Fitting a small helical binder to a bacterial phosphohydrolase

A protein surface that mixes greasy side chains with charged ones poses two problems at once. A binder has to shield the hydrocarbon from water without stranding a charge, and its side chains have to fit the space available. The target here, a bacterial metal-dependent phosphohydrolase, offers such a surface, built mostly from helices.

The target sequence is: MVRLEDIVHSLSLMNRFNGAALFPYSVAQHSLHVASLLPPALRLEGLLHDAAEAYIGDMVSPLKQIMPEYKAVEARINAVVADAFGLVHPEPAAVKQADLAVLAAERVQVLGPSYGPWYKDFPEPAPIRIHSRDWRDVKQAFAHQLRTELAARHASRQA

The starting binder, 65 residues in three helices, is: MTLEEFFKELAKILDSISGDNGADELIKELKKLMKKSDFENDEEAMRFAMGLIAILEEGIKARNQ

Computed backbone of the complex, before any changes:
């Protein structure tokens, strides 16, 4: 059985960049940075844009190597998960841009200096400082922000 | 049913569901697939299916609180 607490826990322990990062850096910490760049109306989308990753990312890793349609199926799973949580879908452009801007900052501050952008139109790094944080502190921050944003979204729907 | 076979069936289900209530429809179709299919030799497929249902149900619950 999966509860919100289990999702939060998994995202807080799921490290980005595998062993390439200069310090442990979780999907939950990434998601907090993405949400920090977004207006209140889109923060929930930022926090949960990788929610399915907590569940499906590692379970189907061998399948990725032999199943060319995996990316399309994964994208549709993510869309259905977004529907379940009541998120705006398809992902708003602002969320995508915030995600890419955080990624640009991470490539510098979490992976170390690089010689250039990885994509043709890679955006400028977000103006944030990324520090190594205790995973339990990140988990608590993410859980708090998630409950706050869920409550705000529920209140706006009742209006 | 192997994980690969399950994923192919999942793709068919995903192609058939609408945008509105897609999570509810996917849960329904996954439960039907699990009842008519033999997962005996593939614990990963069973765990994937059950976990996907669970995360979708939790999302709907959180959305409706």
């Amino acid at each position: 059985m999966v509860r919100l607490e289990d999702i939060v826990h998994s995202l807080s322990l799921m490290n980005r960049f595998n062993g390439a990062a200069l310090f442990p850096y979780s999907v939950a910490q990434h998601s907090l940075h993405v949400a920090s760049l977004l207006p209140p109306a889109l923060r929930l989308e930022g926090l949960l844009h990788d929610a399915a990753e907590a569940y499906i990312g590692d379970m189907v890793s061998p399948l990725k190597q032999i199943m060319p349609e995996y990316k399309a199926v994964e994208a549709r799973i993510n869309a259905v998960v977004a529907d379940a949580f009541g998120l705006v879908h398809p992902e708003p452009a602002a969320v995508k841009q915030a995600d890419l801007a955080v990624l640009a900052a991470e490539r510098v501050q979490v992976l170390g200096p690089s010689y250039g952008p990885w994509y043709k139109d890679f955006p400028e790094p977000a103006p944030i400082r990324i520090h190594s944080r205790d995973w339990r502190d990140v988990k608590q921050a993410f859980a708090h922000q998630l409950r706050t944003e869920l409550a705000a979204r529920h209140a706006s729907r009742q209006a | 049913m192997t994980l690969e076979e399950f994923f192919k069936e999942l793709a068919k289900i995903l192609d058939s569901i609408s945008g509105d209530n897609g999570a509810d429809e996917l849960i329904k179709e996954l439960k039907k697939l699990m009842k008519k299919s033999d997962f005996e030799n593939d614990e990963e497929a069973m765990r994937f299916a059950m976990g996907l249902i669970a995360i979708l149900e939790e999302g709907i619950k959180a959305r409706n609180q």

All structures and outcomes here are computational predictions, and no change in binding has been measured. Each variant carries two substitutions in the binder and is compared with the incumbent, the best design so far.

The first variant combines Ala23→Gln and Arg63→Gln. Ala23 hydrogen-bonds through its backbone to target Asp83 and rests on Ala84, while Arg63 touches the target's Asp83 to Gly86 stretch and Arg157. The pair ranks lower. Gln63 finds new hydrogen bonds, but binder positions 22 and 23 both lose theirs to Asp83, which may outweigh the additions.

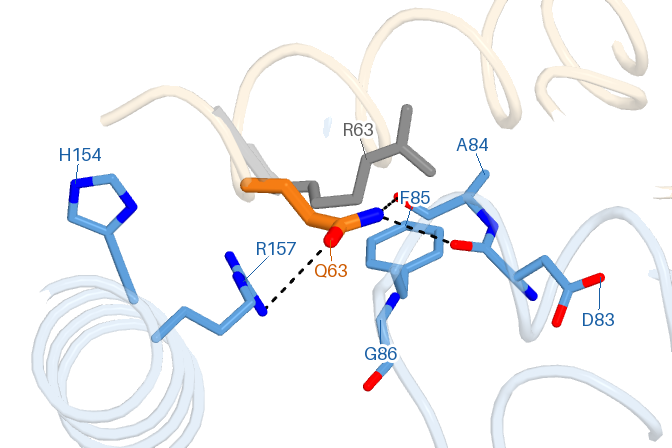
Arg63→Gln beside target Asp83 to Gly86, His154 and Arg157, with the old side chain gray, the new one orange and target residues blue. Dashes in these pictures mark polar contacts in a single prediction; some don't hold up in repeat predictions, and the text doesn't count them.

Ala11→Leu and Ala23→Leu enlarge two alanines, one grazing target Val73 and the other against Asp83 and Ala84. The predicted effect is strongly negative. No reliable bound arrangement emerges, perhaps because one or both sites lack room for leucine.

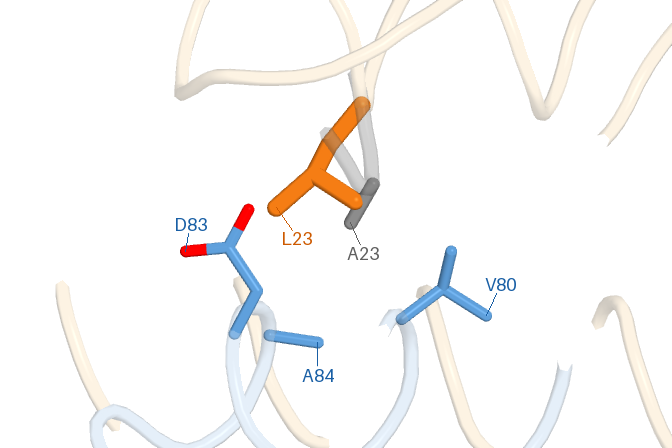
Ala23→Leu with target Val80, Asp83 and Ala84.

Leu52→Met and Ile60→Phe alter residues whose backbones hydrogen-bond to target Tyr55 and Ala84, respectively. The calculation disfavors them. Met52 gives up its hydrogen bond and leans on target Ile77, while Phe60 only repeats isoleucine's contacts, so the larger ring seems to add little.

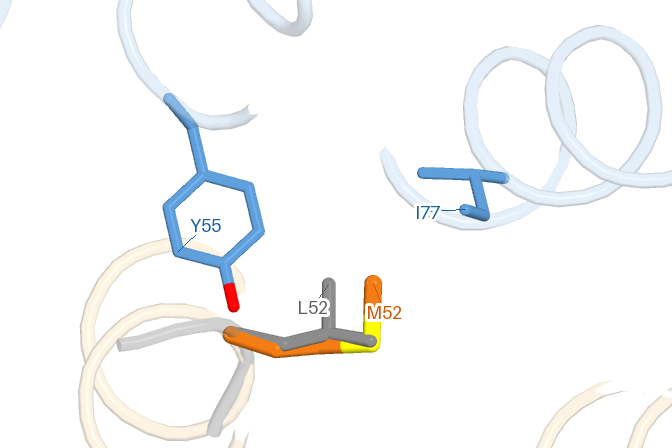
Leu52→Met with target Tyr55 and Ile77.

Lys8→Gln and Ala11→Gly change residues that only brush target Met67 and Val73. The pair is predicted to be harmless, with no real gain either. Gln8 has no lasting partner and Gly11 just grazes target Arg76, suggesting that neither original side chain contributes much.

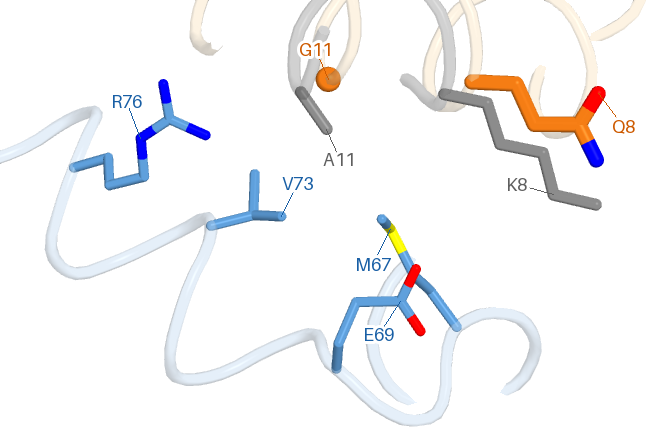
Ala11→Gly and Lys8→Gln with target Met67, Glu69, Val73 and Arg76.

Next come Glu4→Val, at a residue lying against target Leu63, and Gly22→Leu, where the backbone hydrogen-bonds to target Asp83. The result is a large predicted loss, with no dependable placement of the binder. Leucine may crowd the start of the binder's second helix, though valine, a modest helix former, could also be responsible.

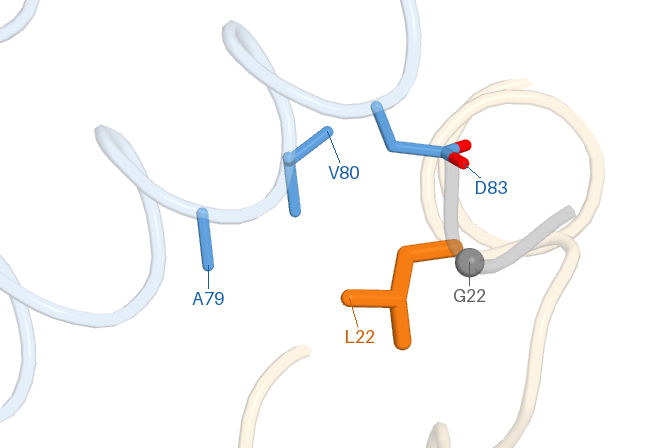
Gly22→Leu with target Ala79, Val80 and Asp83.

In the variant with Asp15→Gln and Ala49→Tyr, the aspartate being replaced forms a salt bridge with target Arg76, and the alanine skims target Tyr55. It ranks far lower, and its position on the target becomes uncertain. Neutral glutamine cannot replace a charge pair, and tyrosine may be too bulky.

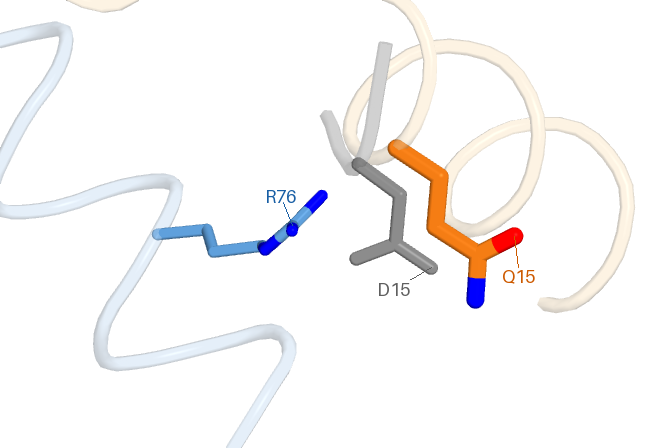
Asp15→Gln with target Arg76.

Lys8→Arg is paired with Glu58→Val. Lys8 has only its light touch on target Met67, while Glu58 lies against target Arg3 and Leu4 and hydrogen-bonds to the Leu4 backbone. The predicted effect is positive, and this variant becomes the incumbent. Arg8 settles onto Met67 and forms a salt bridge with target Glu69. Val58 trades the hydrogen bond for added packing against target Val2 and Ile7, and binder Ile55 now reaches target Val81 and Phe85. Arginine's longer reach and valine's match to a greasy patch are both plausible contributors.

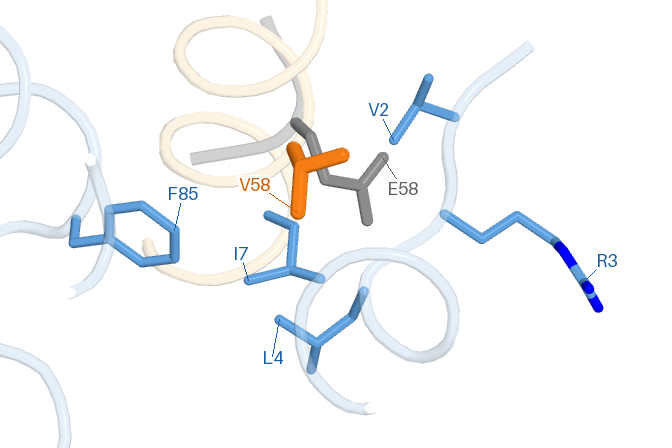
Glu58→Val with target Val2, Arg3, Leu4, Ile7 and Phe85.

On that background, Arg47→Met changes a residue at the edge of target Met59, and Ala54→Phe one that sits on target Val2. The calculation strongly disfavors the pair. Met47 stays peripheral and Phe54 adds target Asp6 and Tyr55, but binder Gly22 and Ala23 lose their hydrogen bonds to Asp83. The ring may shift the whole binder.

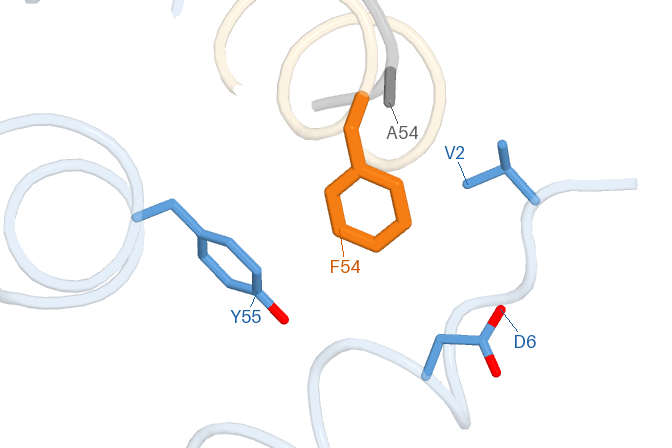
Ala54→Phe with target Val2, Asp6 and Tyr55.

Ala54→Phe, again at the contact with target Val2, is also tried with Gly51→Ser, whose glycine hardly reaches target Tyr55. This is predicted to be harmful. Both new residues press on Tyr55 and the ring also meets target Asp6 and Ile7, yet Gly22 again loses its hydrogen bond. Extra local contact seems to come at a distant cost.

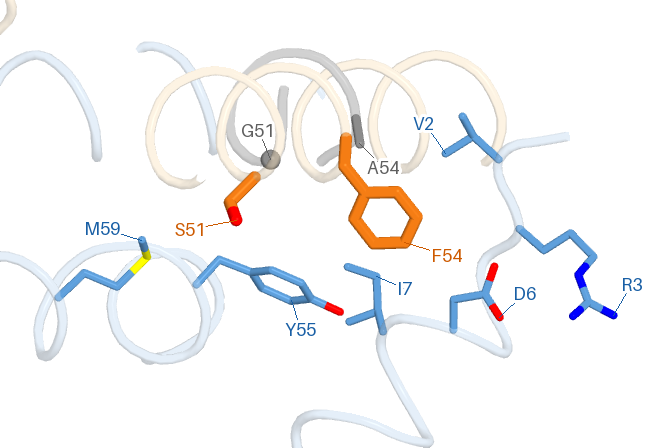
Ala54→Phe and Gly51→Ser with target Val2, Asp6, Ile7 and Tyr55.

Arg8→Glu reverses the charge paired with target Glu69, and Leu26→Phe enlarges the residue resting on target Val80. The predicted loss is large, and no convincing complex forms. Repulsion between the two glutamates is a likely cause, though the ring may share the blame.

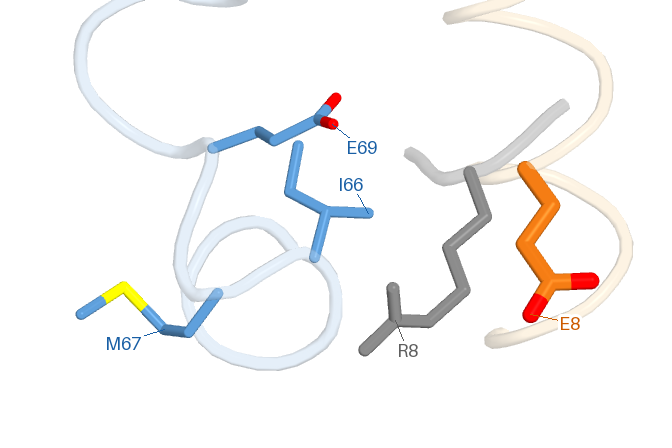
Arg8→Glu with target Ile66, Met67 and Glu69.

Glu4→Leu replaces a residue now only lightly touching target Leu63 and Ile66, and Ala23→Glu revisits the contact with target Asp83 and Ala84. The variant ranks far lower and has no well-defined docking position. Glu23 would bring both bulk and a like charge next to Asp83, but the part played by Leu4 is unresolved.

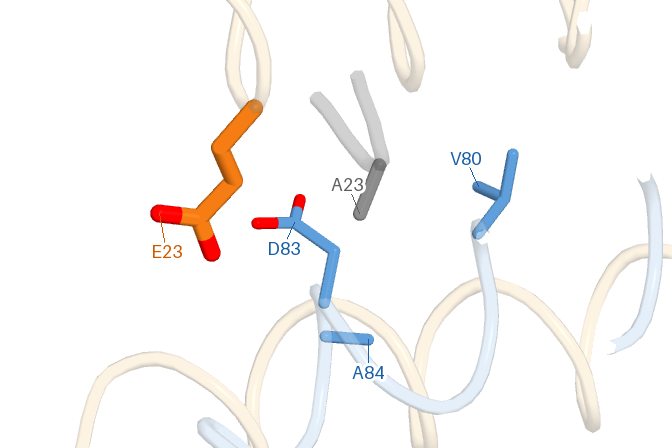
Ala23→Glu laid onto the incumbent's pose, with target Val80, Asp83 and Ala84.

Phe48→Tyr adds a hydroxyl to a ring nestled against target Ile56, Met59 and Val60. Its partner, Arg63→Ser, shortens a residue that now makes a salt bridge with target Asp83 and covers Phe85 and Gly86. The pair is predicted to be very harmful, leaving the binding geometry unsettled. The hydroxyl may be buried without a partner, and serine probably cannot span arginine's contacts.

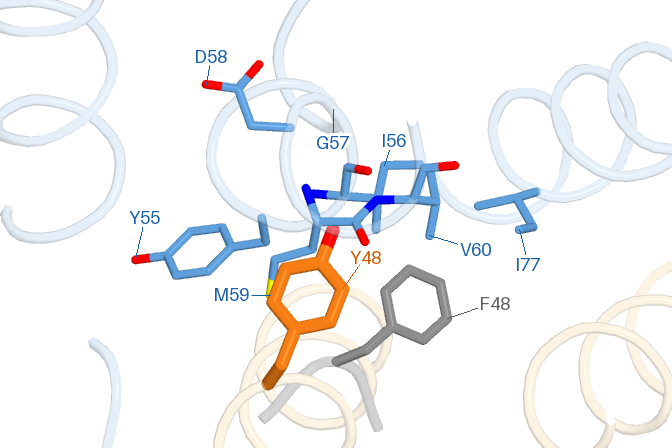
Phe48→Tyr laid onto the incumbent's pose, with target Tyr55 to Val60 and Ile77.

Leu26→Phe, over target Val80, now accompanies Ile55→Phe, whose isoleucine sits among target Ile7, Ala51, Val81 and Phe85. The predicted effect is sharply negative. Both rings keep much the same neighbors, but the binder's first helix loses packing against target Met67 and Ile77. The added bulk may prop the surfaces apart.

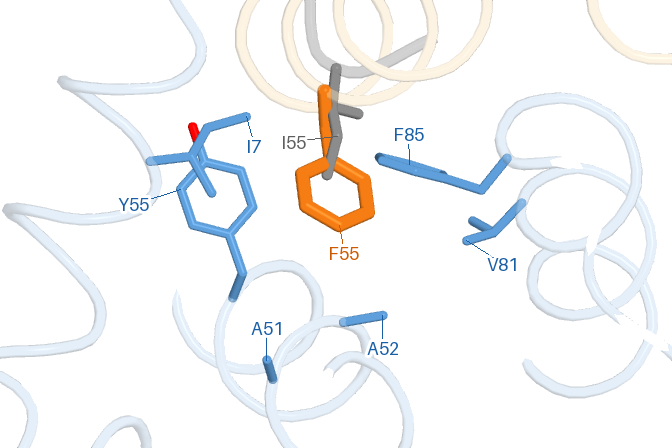
Ile55→Phe with target Ile7, Ala51, Ala52, Val81 and Phe85.

Phe7→Val shrinks a residue touching target Val60, Leu63, Met67, Tyr70, Val73 and Ile77, while Gly22→Pro changes the glycine hydrogen-bonded to target Asp83. The calculation favors this variant, which takes over as the incumbent. Val7 keeps Leu63, Met67 and Tyr70, and binder Phe48 now reaches Tyr70 and Ile77, apparently using the vacated room. Pro22 rests against Asp83 without the hydrogen bond. Unlike leucine, proline may stiffen the start of the helix while staying compact, but the effects of the two substitutions cannot be separated.

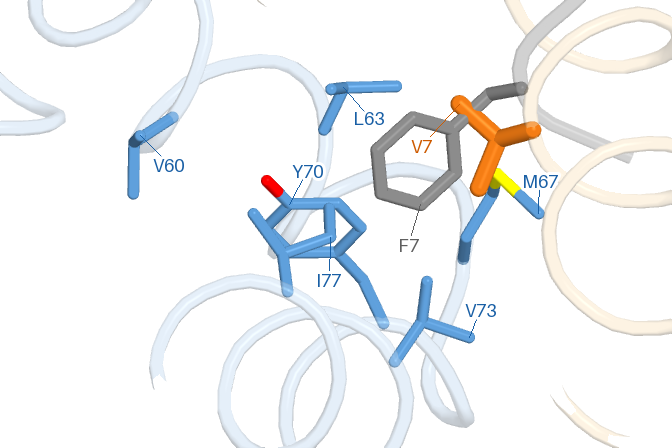
Phe7→Val with target Val60, Leu63, Met67, Tyr70, Val73 and Ile77.

Ala11→Leu, near target Val73, is then combined with Ala23→Val, against target Asp83 and Ala84. A large predicted loss follows, without a trustworthy model of the complex. Even valine may be too big at position 23, although Leu11 could explain both this result and the earlier one it shared in.

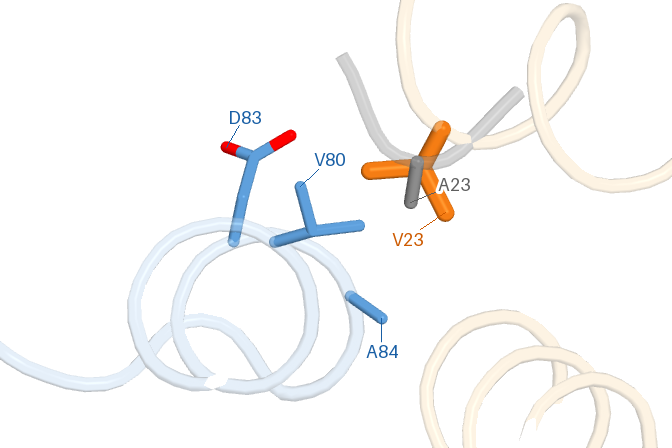
Ala23→Val with target Val80, Asp83 and Ala84.

Phe48→Pro removes the ring touching target Ile56, Met59, Leu63, Tyr70 and Ile77, while Leu52→Phe adds one where leucine only grazes Ile77 and Val81. This variant ranks lower. Pro48 makes only faint contact, and Phe52 picks up Ile56 and Ile77. The relocated ring seems an incomplete replacement, and proline may also distort the helix.

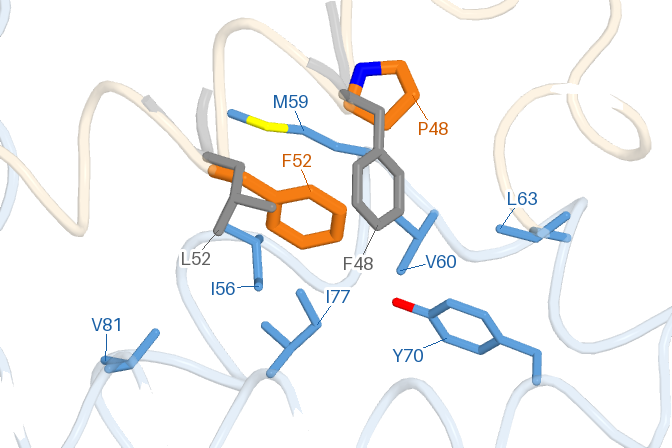
Phe48→Pro and Leu52→Phe with target Ile56, Met59, Leu63, Tyr70 and Ile77.

Leu26→Glu and Ala54→Pro change the residues resting on target Val80 and Val2. The pair is heavily disfavored, and the calculation cannot place the binder with confidence. A charge against valine and a proline in mid-helix are both plausible causes.

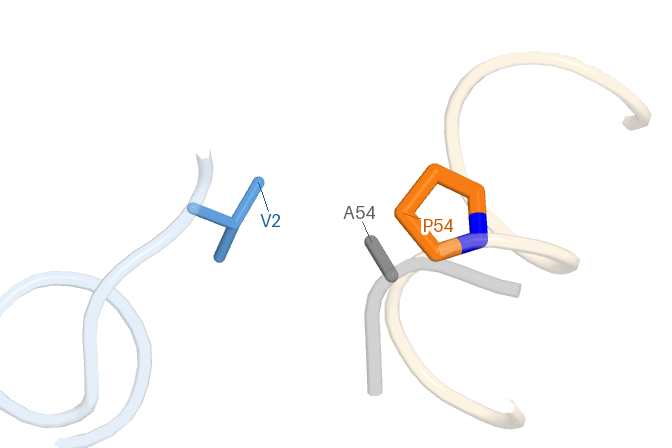
Ala54→Pro laid onto the incumbent's pose, with target Val2.

The best design overall carries Phe7→Val, Lys8→Arg, Gly22→Pro and Glu58→Val. It ranks far higher than the start in predicted binding, and its interface is modelled with confidence.

Its sequence is: MTLEEFVRELAKILDSISGDNPADELIKELKKLMKKSDFENDEEAMRFAMGLIAILEVGIKARNQ

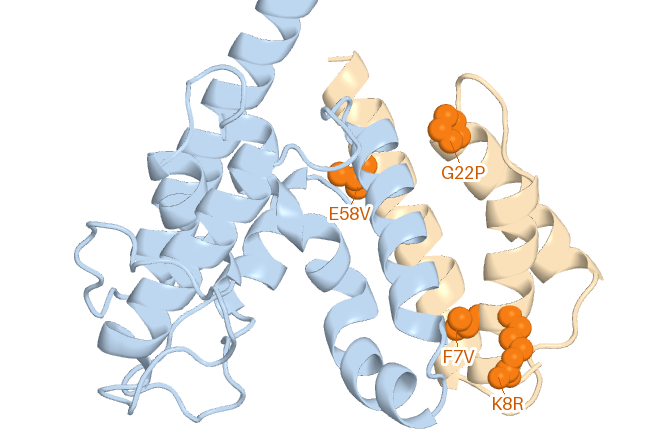
The final complex, with the target pale blue, the binder pale orange and the side chains that differ from the start as orange spheres.

The predictions favor hydrophobic side chains sized to fit this target. Binder Val7 and Phe48 share the patch around target Leu63 and Tyr70. Binder Ile55 and Val58 cover the target's N-terminal residues and Phe85, while Leu10, Leu26 and Leu56 line target Ile77, Val80 and Val81. Charges are favored where they have partners, with binder Arg8 facing target Glu69 and Asp15 facing Arg76. At target Asp83 and Ala84, the preferred arrangement is compact Pro22 and Ala23, a backbone hydrogen bond from Ile60, and the long reach of Arg63.

The calculations argue against enlarging Ala11 or Ala23, placing aromatic rings at binder positions 26, 54 or 55, replacing Phe48, putting acids opposite target Glu69 or Asp83, and inserting proline within the third helix. Because every substitution comes with a partner, these single-position preferences remain inferences. Added contacts alone are a poor guide, and the predictions favor side chains that let the rest of the interface stay seated.